The starting design is an antibody Fv set against the UPF0473 protein GXX53_01210 from Tissierellia bacterium.

Target: MRDKIVLLDEMGNEVEFEVVMKFGLDDSDYAVLLPVDDLENEMFLRFEIDENGKPILVPLDEYDKEYEVVKETYEEFKRERLQ

Starting Fv: VH: EVQLQQSGAELVKPGASVKLSCTASGFSHIATISHWVKQRPEQGLEWIGRIDLRSGIKKYDPKFQGKATITADTSSNSAYLQLSSLTSEDTAVYYCSRDALRYFMAYWGQGTLVTVSA VL: DIQMTQSPSSLSASLGGKVTITCKASQDVGNRVAWYQHKPGKGPRLLIHYASKLAPGIPSRFSGSGSGRDYSFSISNLEPEDIATYYCLQRGPPLTFGGGTKLEIK

Co-folded model of the target and the binder:
């Protein structure tokens, strides 16, 4: 059973996700989430601390090199699990 | 209520520049990708480029490099499109669009008509 | 650049009928395709994202499918409000729209 997490969307509404994987890379921690109603479209996020010291998840920009590295790392881990 | 409000219509002369604005209201900080799209009269939609308001990272369609400059002001939750060296080819309606957390280009402004006329 | 070849450029159909519009990508786009409705004087409206998923508030008579390079969009039980131009979009970079399909109801 995968852990679940709730994020707030752009309008402040709660949206539920399943946590597929968490891992560290370099000096950052990342999460891979699936919306509970869309199990084919992984989202890639970075853990951050907001201005009030509260932990938050920030979606990665898919046009950024960081996204490519994180996605590749996830796919590599996913392949290892299947073996 | 989420809304993208664009600046008013522009009538400008060839060779001038114009700066269009798009202000978001009702958005939280999570949806930070803003796009600009062009539609010439009786033509389809053309993507100009985008900016991430959070990081400042920009991407443009190569056809608009040198013509378009996209900027943002995170404090006002606004994005801007500047068009330089205007010609008749720049006469069009310009739309802004914003990503949602889960949906690409989910919110759109009403459009701003730019008319370039001697 | 990835081209999206949208067909047909226009079509006419009867109320209550069904229409299908296609987009063919010049290369595999991994289901990162969206479909938009555009009416004059308004901003485009997202109908379908990720090839087949309905956007919030969109009636189920709109649908999408496809994979790889070949994508389809359908409207069933056509209503007068469906008179519009429809566009596919692949999310790049750079992002490219199909040429559009103007739908008329006869």
């Amino acid at each position: 059973m995968r852990d679940k997490i709730v994020l707030l969307d752009e309008m402040g509404n709660e949206v539920e996700f399943e946590v597929v994987m968490k891992f560290g890379l370099d000096d950052s921690d990342y999460a891979v989430l699936l919306p509970v109603d869309d199990l084919e479209n992984e989202m890639f996020l970075r853990f951050e601390i907001d201005e009030n010291g509260k932990p938050i998840l920030v979606p990665l920009d898919e046009y950024d090199k960081e996204y490519e590295v994180v996605k590749e790392t996830y796919e590599e881990f996913k392949r290892e699990r299947l073996q | 209520e989420v809304q993208l409000q664009q600046s008013g219509a522009e009538l400008v002369k060839p060779g001038a520049s114009v700066k269009l604005s798009c202000t978001a209201s009702g958005f939280s900080h999570i949806a930070t990708i803003s796009h600009w799209v062009k539609q010439r009269p009786e033509q389809g939609l053309e993507w100009i480029g985008r900016i991430d308001l959070r990081s400042g990272i920009k991407k443009y369609d190569p056809k608009f490099q040198g013509k378009a400059t996209i900027t943002a002001d995170t404090s006002s939750n606004s994005a801007y499109l500047q068009l330089s060296s205007l010609t008749s080819e720049d006469t069009a309606v310009y739309y802004c669009s914003r990503d949602a957390l889960r949906y690409f280009m989910a919110y759109w402004g009403q459009g701003t008509l730019v008319t370039v006329s001697a | 650049d990835i081209q999206m070849t949208q067909s047909p450029s226009s079509l006419s159909a009867s109320l209550g009928g069904k229409v299908t519009i296609t987009c063919k990508a010049s290369q595999d786009v991994g289901n990162r395709v969206a479909w938009y409705q555009h009416k004059p004087g308004k901003g485009p409206r997202l109908l379908i994202h990720y090839a087949s998923k309905l956007a919030p508030g969109i009636p189920s008579r709109f649908s999408g499918s496809g994979s790889g390079r070949d994508y389809s969009f359908s409207i069933s039980n056509l209503e007068p409000e469906d008179i519009a131009t429809y566009y596919c979009l692949q999310r790049g970079p750079p992002l490219t729209f199909g040429g559009g399909t103007k739908l008329e109801i006869k």

Numbering runs sequentially along each chain. Antibody residues carry VH or VL, and unprefixed residues are the target's. CDR-H1 and CDR-H3 flank D9 and E10, with CDR-H3 also covering F17, P35 and M43. CDR-H2 and the light chain meet the loop from D61 to Y63, and several arginines and a lysine pair with acidic target side chains.

All structures and outcomes here are computed: a structure prediction, not an experiment, decides how each design ranks.

## Trial 1

The swaps VH A100->F, VH L101->F and VH Y107->K all fall in CDR-H3. The alanine grazes E10, the leucine packs against D9, F17 and M43, and the tyrosine hydrogen-bonds to E10. The variant ranks far worse, with no reliable pose. Two new rings may crowd the loop, though no swap is tested alone.

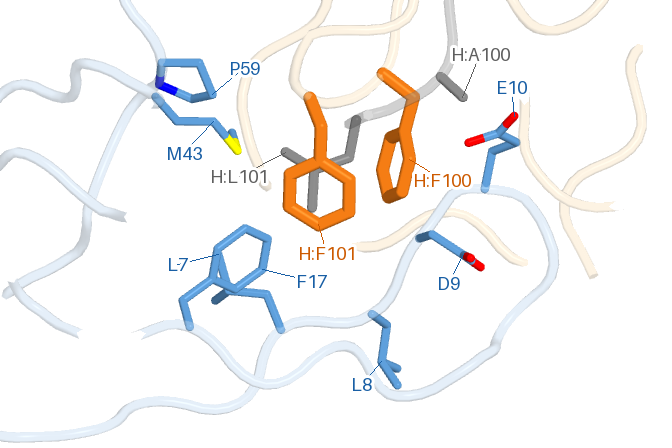
VH L101->F and VH A100->F near D9, E10, F17 and M43, with old side chains gray, new ones orange and target residues blue. In every panel, a dashed line is a polar contact in that particular model; the text goes by what most predictions agree on, which may be fewer bonds.

## Trial 2

VH S28->T changes a residue that hydrogen-bonds to the backbone of D9 and E10. With it come VH A100->G, beside E10, and VL Y50->N, which rests on N41. This combination ranks better and becomes the working design. The threonine keeps the backbone-to-backbone bond with E10, and the other contacts hardly change, leaving the gain unexplained.

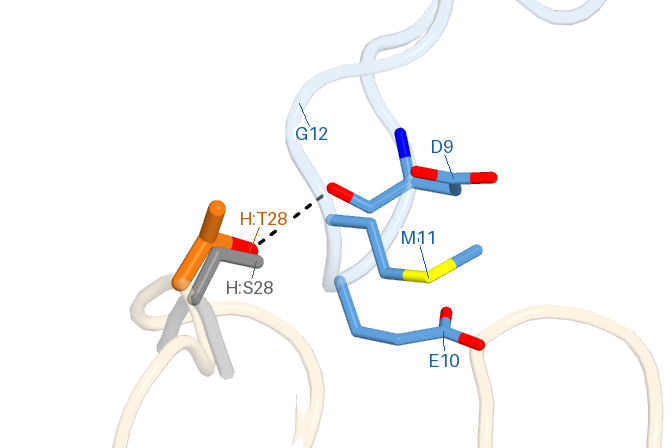
VH S28->T beside D9, E10 and M11.

## Trial 3

In CDR-H2, VH R50->K replaces a salt-bridge partner of D61, and VH R54->L an arginine lying on V58 near the like-charged R46. VH F104->W enlarges a residue that brushes Y63. The result ranks worse. The lysine still pairs with D61, but neither the leucine nor the tryptophan holds a contact, so losing the V58 packing may contribute.

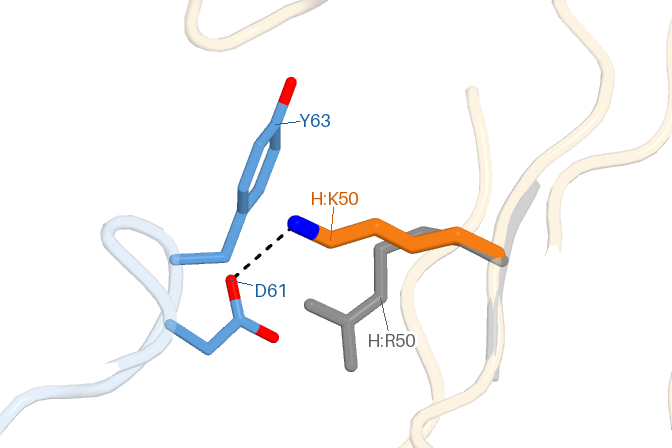
VH R50->K with D61 and Y63.

## Trial 4

VH I30->V shortens a side chain touching D9, E10 and P59. VH R54->Y replaces the arginine over V58, and VH G100->V adds a branched side chain beside E10. Together they rank far worse. No dependable pose emerges, so lost packing and added bulk both remain possible causes.

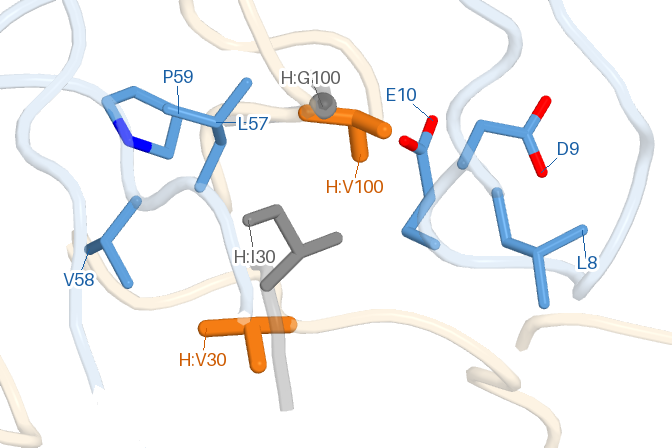
VH I30->V and VH G100->V near D9, E10 and P59, with the variant laid onto the earlier pose.

## Trial 5

Here the swaps are VH A31->F, against E10; VH R102->K, which covers F17 and P35 and pairs with D37; and VL L95->A, against Y63. The design ranks better, and all three carry forward.

The phenylalanine spans D9 and E10, while VH I30 gives up its contacts. The lysine keeps the salt bridge and adds V15, as does VH L101. VL A95 hydrogen-bonds to Y63 through its backbone. Broader coverage of the hydrophobic strand residues plausibly helps, since lysine can lay its carbon chain there while its charged tip reaches D37.

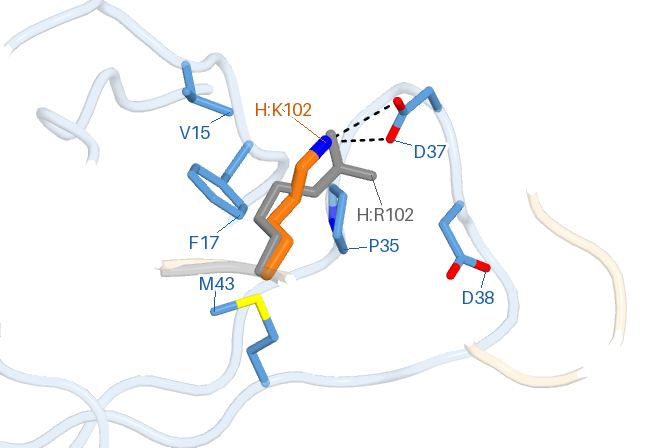
VH R102->K among V15, F17, P35 and D37.

## Trial 6

VH R50->S removes the arginine that pairs with D61 and packs on Y63, while VH I57->T alters a residue just touching D64. The pair ranks worse. Serine is too short to do more than graze Y63. The missing salt bridge is the likely cost, despite a new one between VH K59 and D64.

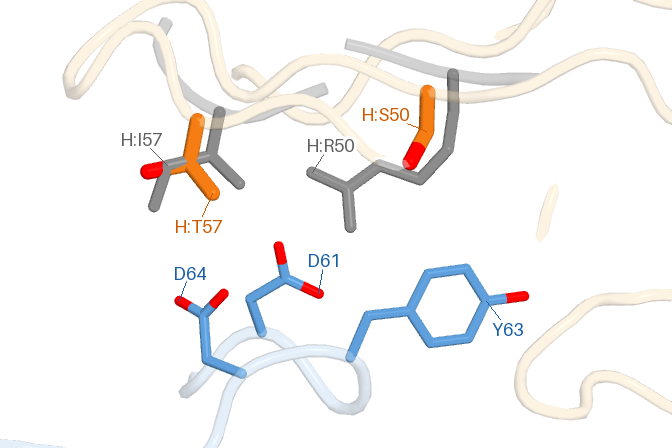
VH R50->S and VH I57->T near D61, Y63 and D64.

## Trial 7

VH F31->W enlarges the ring on D9 and E10. VL N50->D changes an amide that now hydrogen-bonds to D38, and VL P93->I a residue against Y63. These swaps rank far worse. The tryptophan shifts to P59, the aspartate loses the D38 bond, and VH W47, VH R50 and VH K59 all leave Y63. Charge repulsion near D38 and a loosened hold on Y63 could both matter.

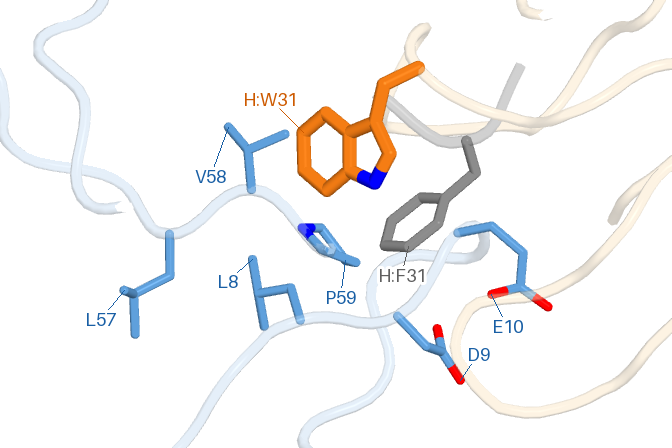
VH F31->W near D9, E10 and P59.

## Trial 8

VH T28->S restores serine where threonine touches E10 and M11, and VH Y107->W replaces a ring hydrogen-bonded to E10. Ranking better, this variant takes over as the working design. Tryptophan keeps that bond and also covers M11, which the serine releases. The larger ring may suit methionine's nonpolar side chain, though new packing of VH I30 on V58 and VH I33 on D61 could also help.

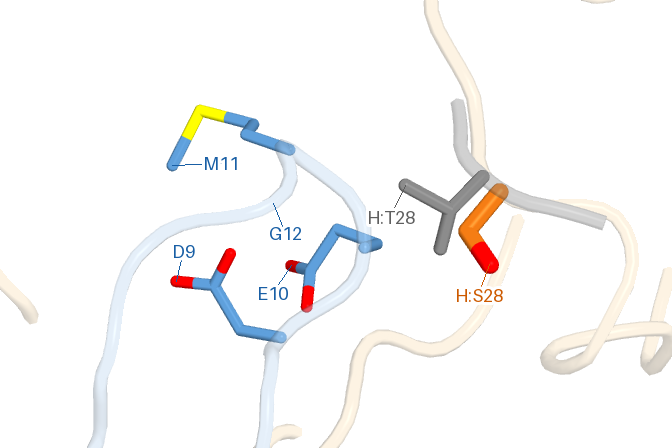
VH T28->S beside E10 and M11.

## Trial 9

VH I30->F acts at the V58 contact, VH G100->S beside E10, and VL R32->S at a salt bridge with E62. The variant ranks far worse. VH S100 packs against E10, but the other two new residues hold no lasting contact, and VH F31 leaves P59. Losing both nonpolar packing and a charge pair probably outweighs the added contact.

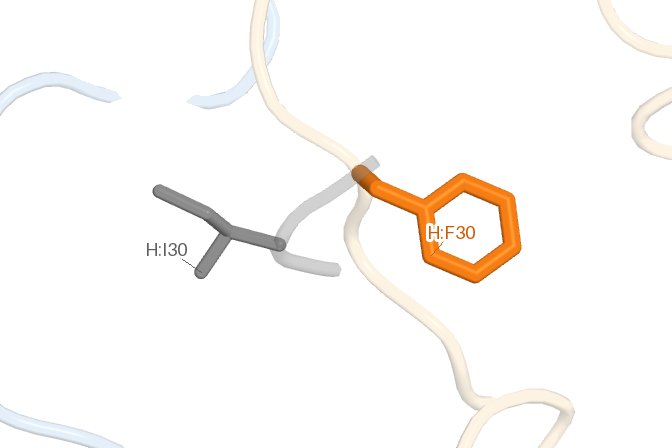
VH I30->F with the old binder laid onto the new pose, where no target residue is near enough to draw.

## Trial 10

Two CDR-H1 isoleucines change: VH I30->T, on V58, and VH I33->P, on D61. The outcome is a design that ranks far worse. Both contacts vanish, and VH F31 comes off D9 and E10. Proline restricts the backbone and may reshape the loop, while threonine offers less nonpolar surface.

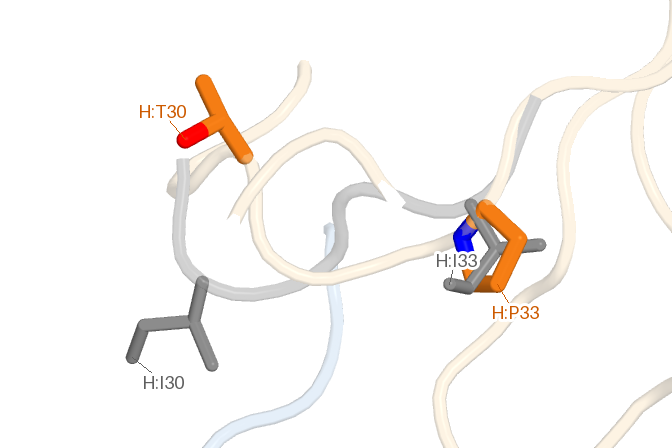
VH I30->T and VH I33->P with the old binder laid onto the new pose, and no target residue in drawing range.

## Trial 11

VH G26->T, VH S28->I and VH G100->K enlarge three small residues around E10. The glycines only skim the target, while the serine bonds to E10 backbone to backbone. This set ranks far worse and yields no trustworthy pose. The space around E10 may be too tight for so much added bulk.

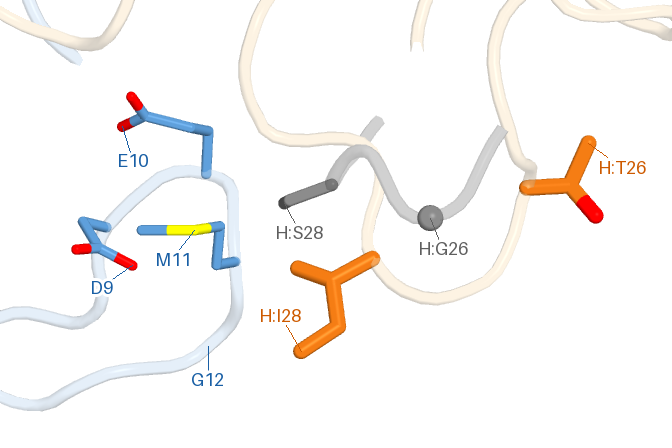
VH S28->I and VH G26->T near E10 and M11, with the variant laid onto the earlier pose.

## Trial 12

VH G26->R and VH S28->G revisit two of those positions beside E10, joined by VL R91->K, where arginine pairs with E62. The variant ranks about the same, so the working design stays. VH R26 barely reaches E10, and VL K91 loses the salt bridge. Backbone bonds from VH G28 to E10 and VL K91 to Y63 survive, which may explain the tolerance.

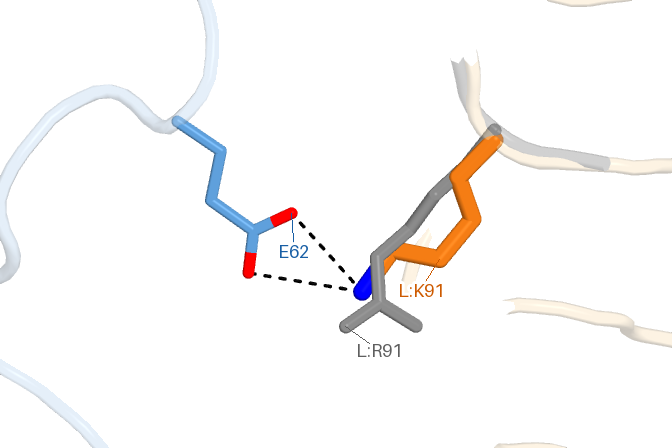
VL R91->K beside E62.

## Trial 13

VH F27->H changes a ring on E10, VH I30->Q the contact with V58, and VH R54->Y an arginine currently paired with E48. The three rank far worse. Histidine stays on E10, but glutamine only brushes L57 and tyrosine finds no stable partner. The lost V58 packing and E48 salt bridge are both plausible causes.

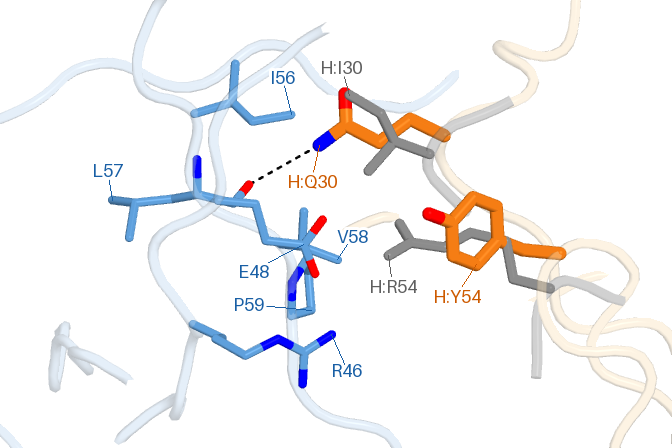
VH I30->Q and VH R54->Y near E48, L57 and V58.

## Trial 14

VH S28->N, at the E10 backbone bond, is combined with VH F104->L, at the edge of Y63. This ranks worse. Asparagine keeps the serine's contacts and leucine loses only a marginal one, so the contacts offer little explanation.

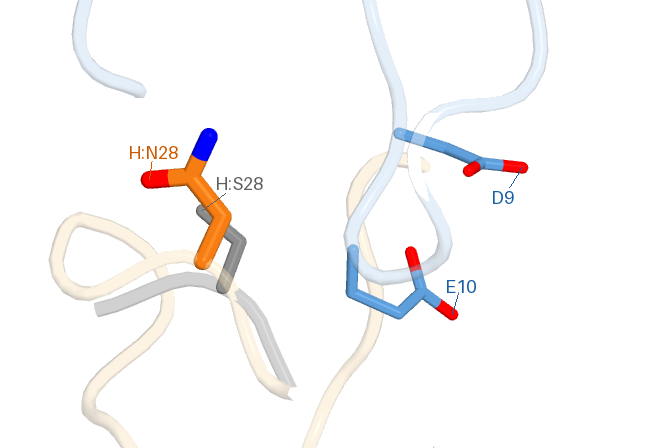
VH S28->N beside D9 and E10.

## Trial 15

VH S28->T returns threonine to the E10 contact, VH F31->D replaces the ring across D9, E10 and P59, and VL N50->Y removes the amide bonded to D38. The design ranks far worse. Threonine gains backbone bonds and tyrosine moves to E40, but aspartate loses the ring's contacts. Since the other two residues appeared in earlier designs, suspicion falls on a negative charge facing acidic D9 and E10.

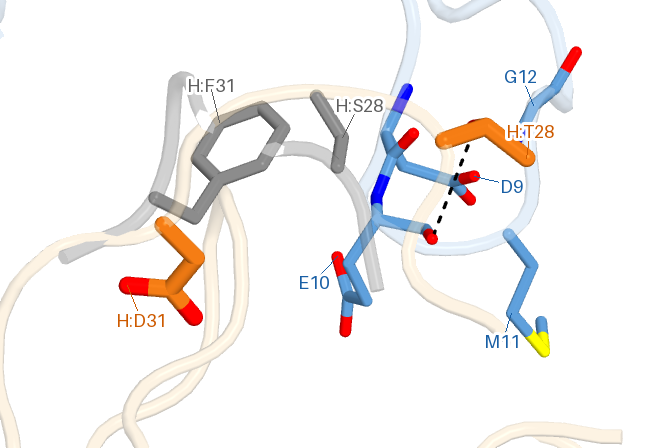
VH S28->T and VH F31->D near D9, E10 and G12, with the old binder laid onto the new pose.

## Trial 16

VH G100->W adds a large ring beside E10. In CDR-L3, VL G92->L and VL P93->Y replace residues that respectively graze and pack against Y63. The variant ranks far worse, without a credible pose. Every variant with valine or something larger at VH 100 has lost its pose, suggesting limited room, although each carries other swaps.

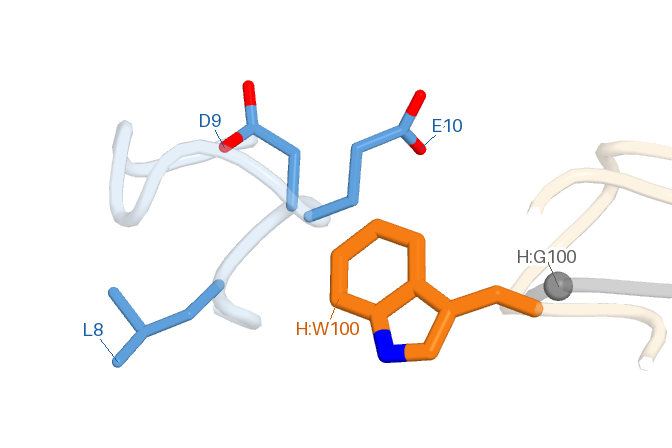
VH G100->W near L8, D9 and E10.

## Trial 17

VH F27->S and VH W107->S remove two rings from E10, the latter also covering M11. VL R91->Y replaces a partner of E62 and Y63. Together these rank worse. Only a faint touch on E10 remains among the three, and VH S28 loses its backbone bond. Serines are probably too small to enclose this loop.

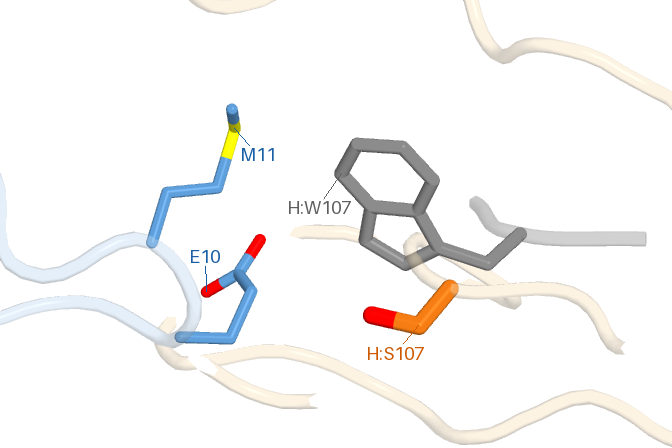
VH W107->S beside E10 and M11.

## Trial 18

In CDR-H1, VH G26->E alters a residue skimming E10 and M11, VH F31->M the ring on D9, E10 and P59, and VH I33->L the contact with D61. The result ranks worse. Leucine holds D61, but methionine keeps only E10 and glutamate makes no lasting contact. VH F27 and VH S28 also lose interactions with E10, suggesting that the loop shifts.

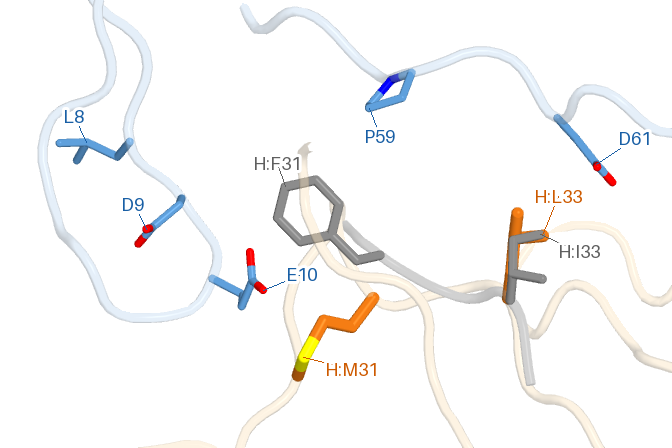
VH F31->M and VH I33->L near D9, E10, P59 and D61.

## What the predictions favor

The best design comes from trial 8. It ranks far better than the start and has a confidently predicted interface. It carries VH A31->F, VH A100->G, VH R102->K, VH Y107->W, VL Y50->N and VL L95->A.

Final Fv: VH: EVQLQQSGAELVKPGASVKLSCTASGFSHIFTISHWVKQRPEQGLEWIGRIDLRSGIKKYDPKFQGKATITADTSSNSAYLQLSSLTSEDTAVYYCSRDGLKYFMAWWGQGTLVTVSA VL: DIQMTQSPSSLSASLGGKVTITCKASQDVGNRVAWYQHKPGKGPRLLIHNASKLAPGIPSRFSGSGSGRDYSFSISNLEPEDIATYYCLQRGPPATFGGGTKLEIK

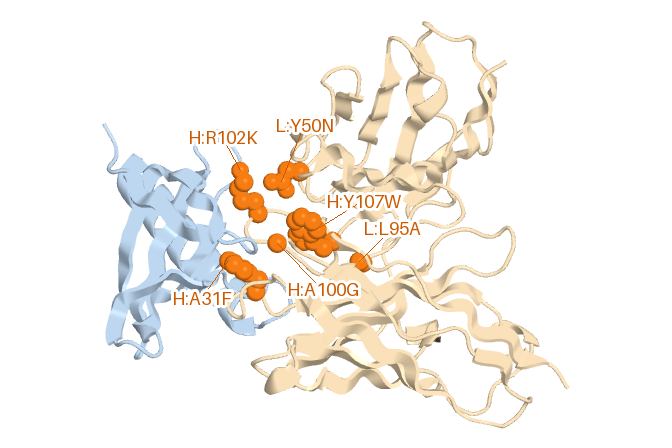
The final complex, with the target pale blue, the binder pale orange and changed side chains as orange spheres.

Because swaps come in groups, these preferences are inferences. Around D9, E10 and M11, the predictions favor phenylalanine at VH 27 and VH 31, tryptophan at VH 107, a backbone bond from a small residue at VH 28, and glycine at VH 100. Nonpolar packing from VH I30 suits V58, while VH L101 and VH K102 cover V15, F17 and M43.

The acidic surface favors positive partners: VH R50 for D61, VH R54 for E48, VH K102 for D37 and VL R32 for E62. Neutral VL N50 suits D38, and Y63 is best kept enclosed by VH W47, VH R50, VH K59 and CDR-L3. The predictions disfavor bulk at VH 100, replacing VH I30, proline at VH 33, and new acidic side chains facing D9, E10 or D38.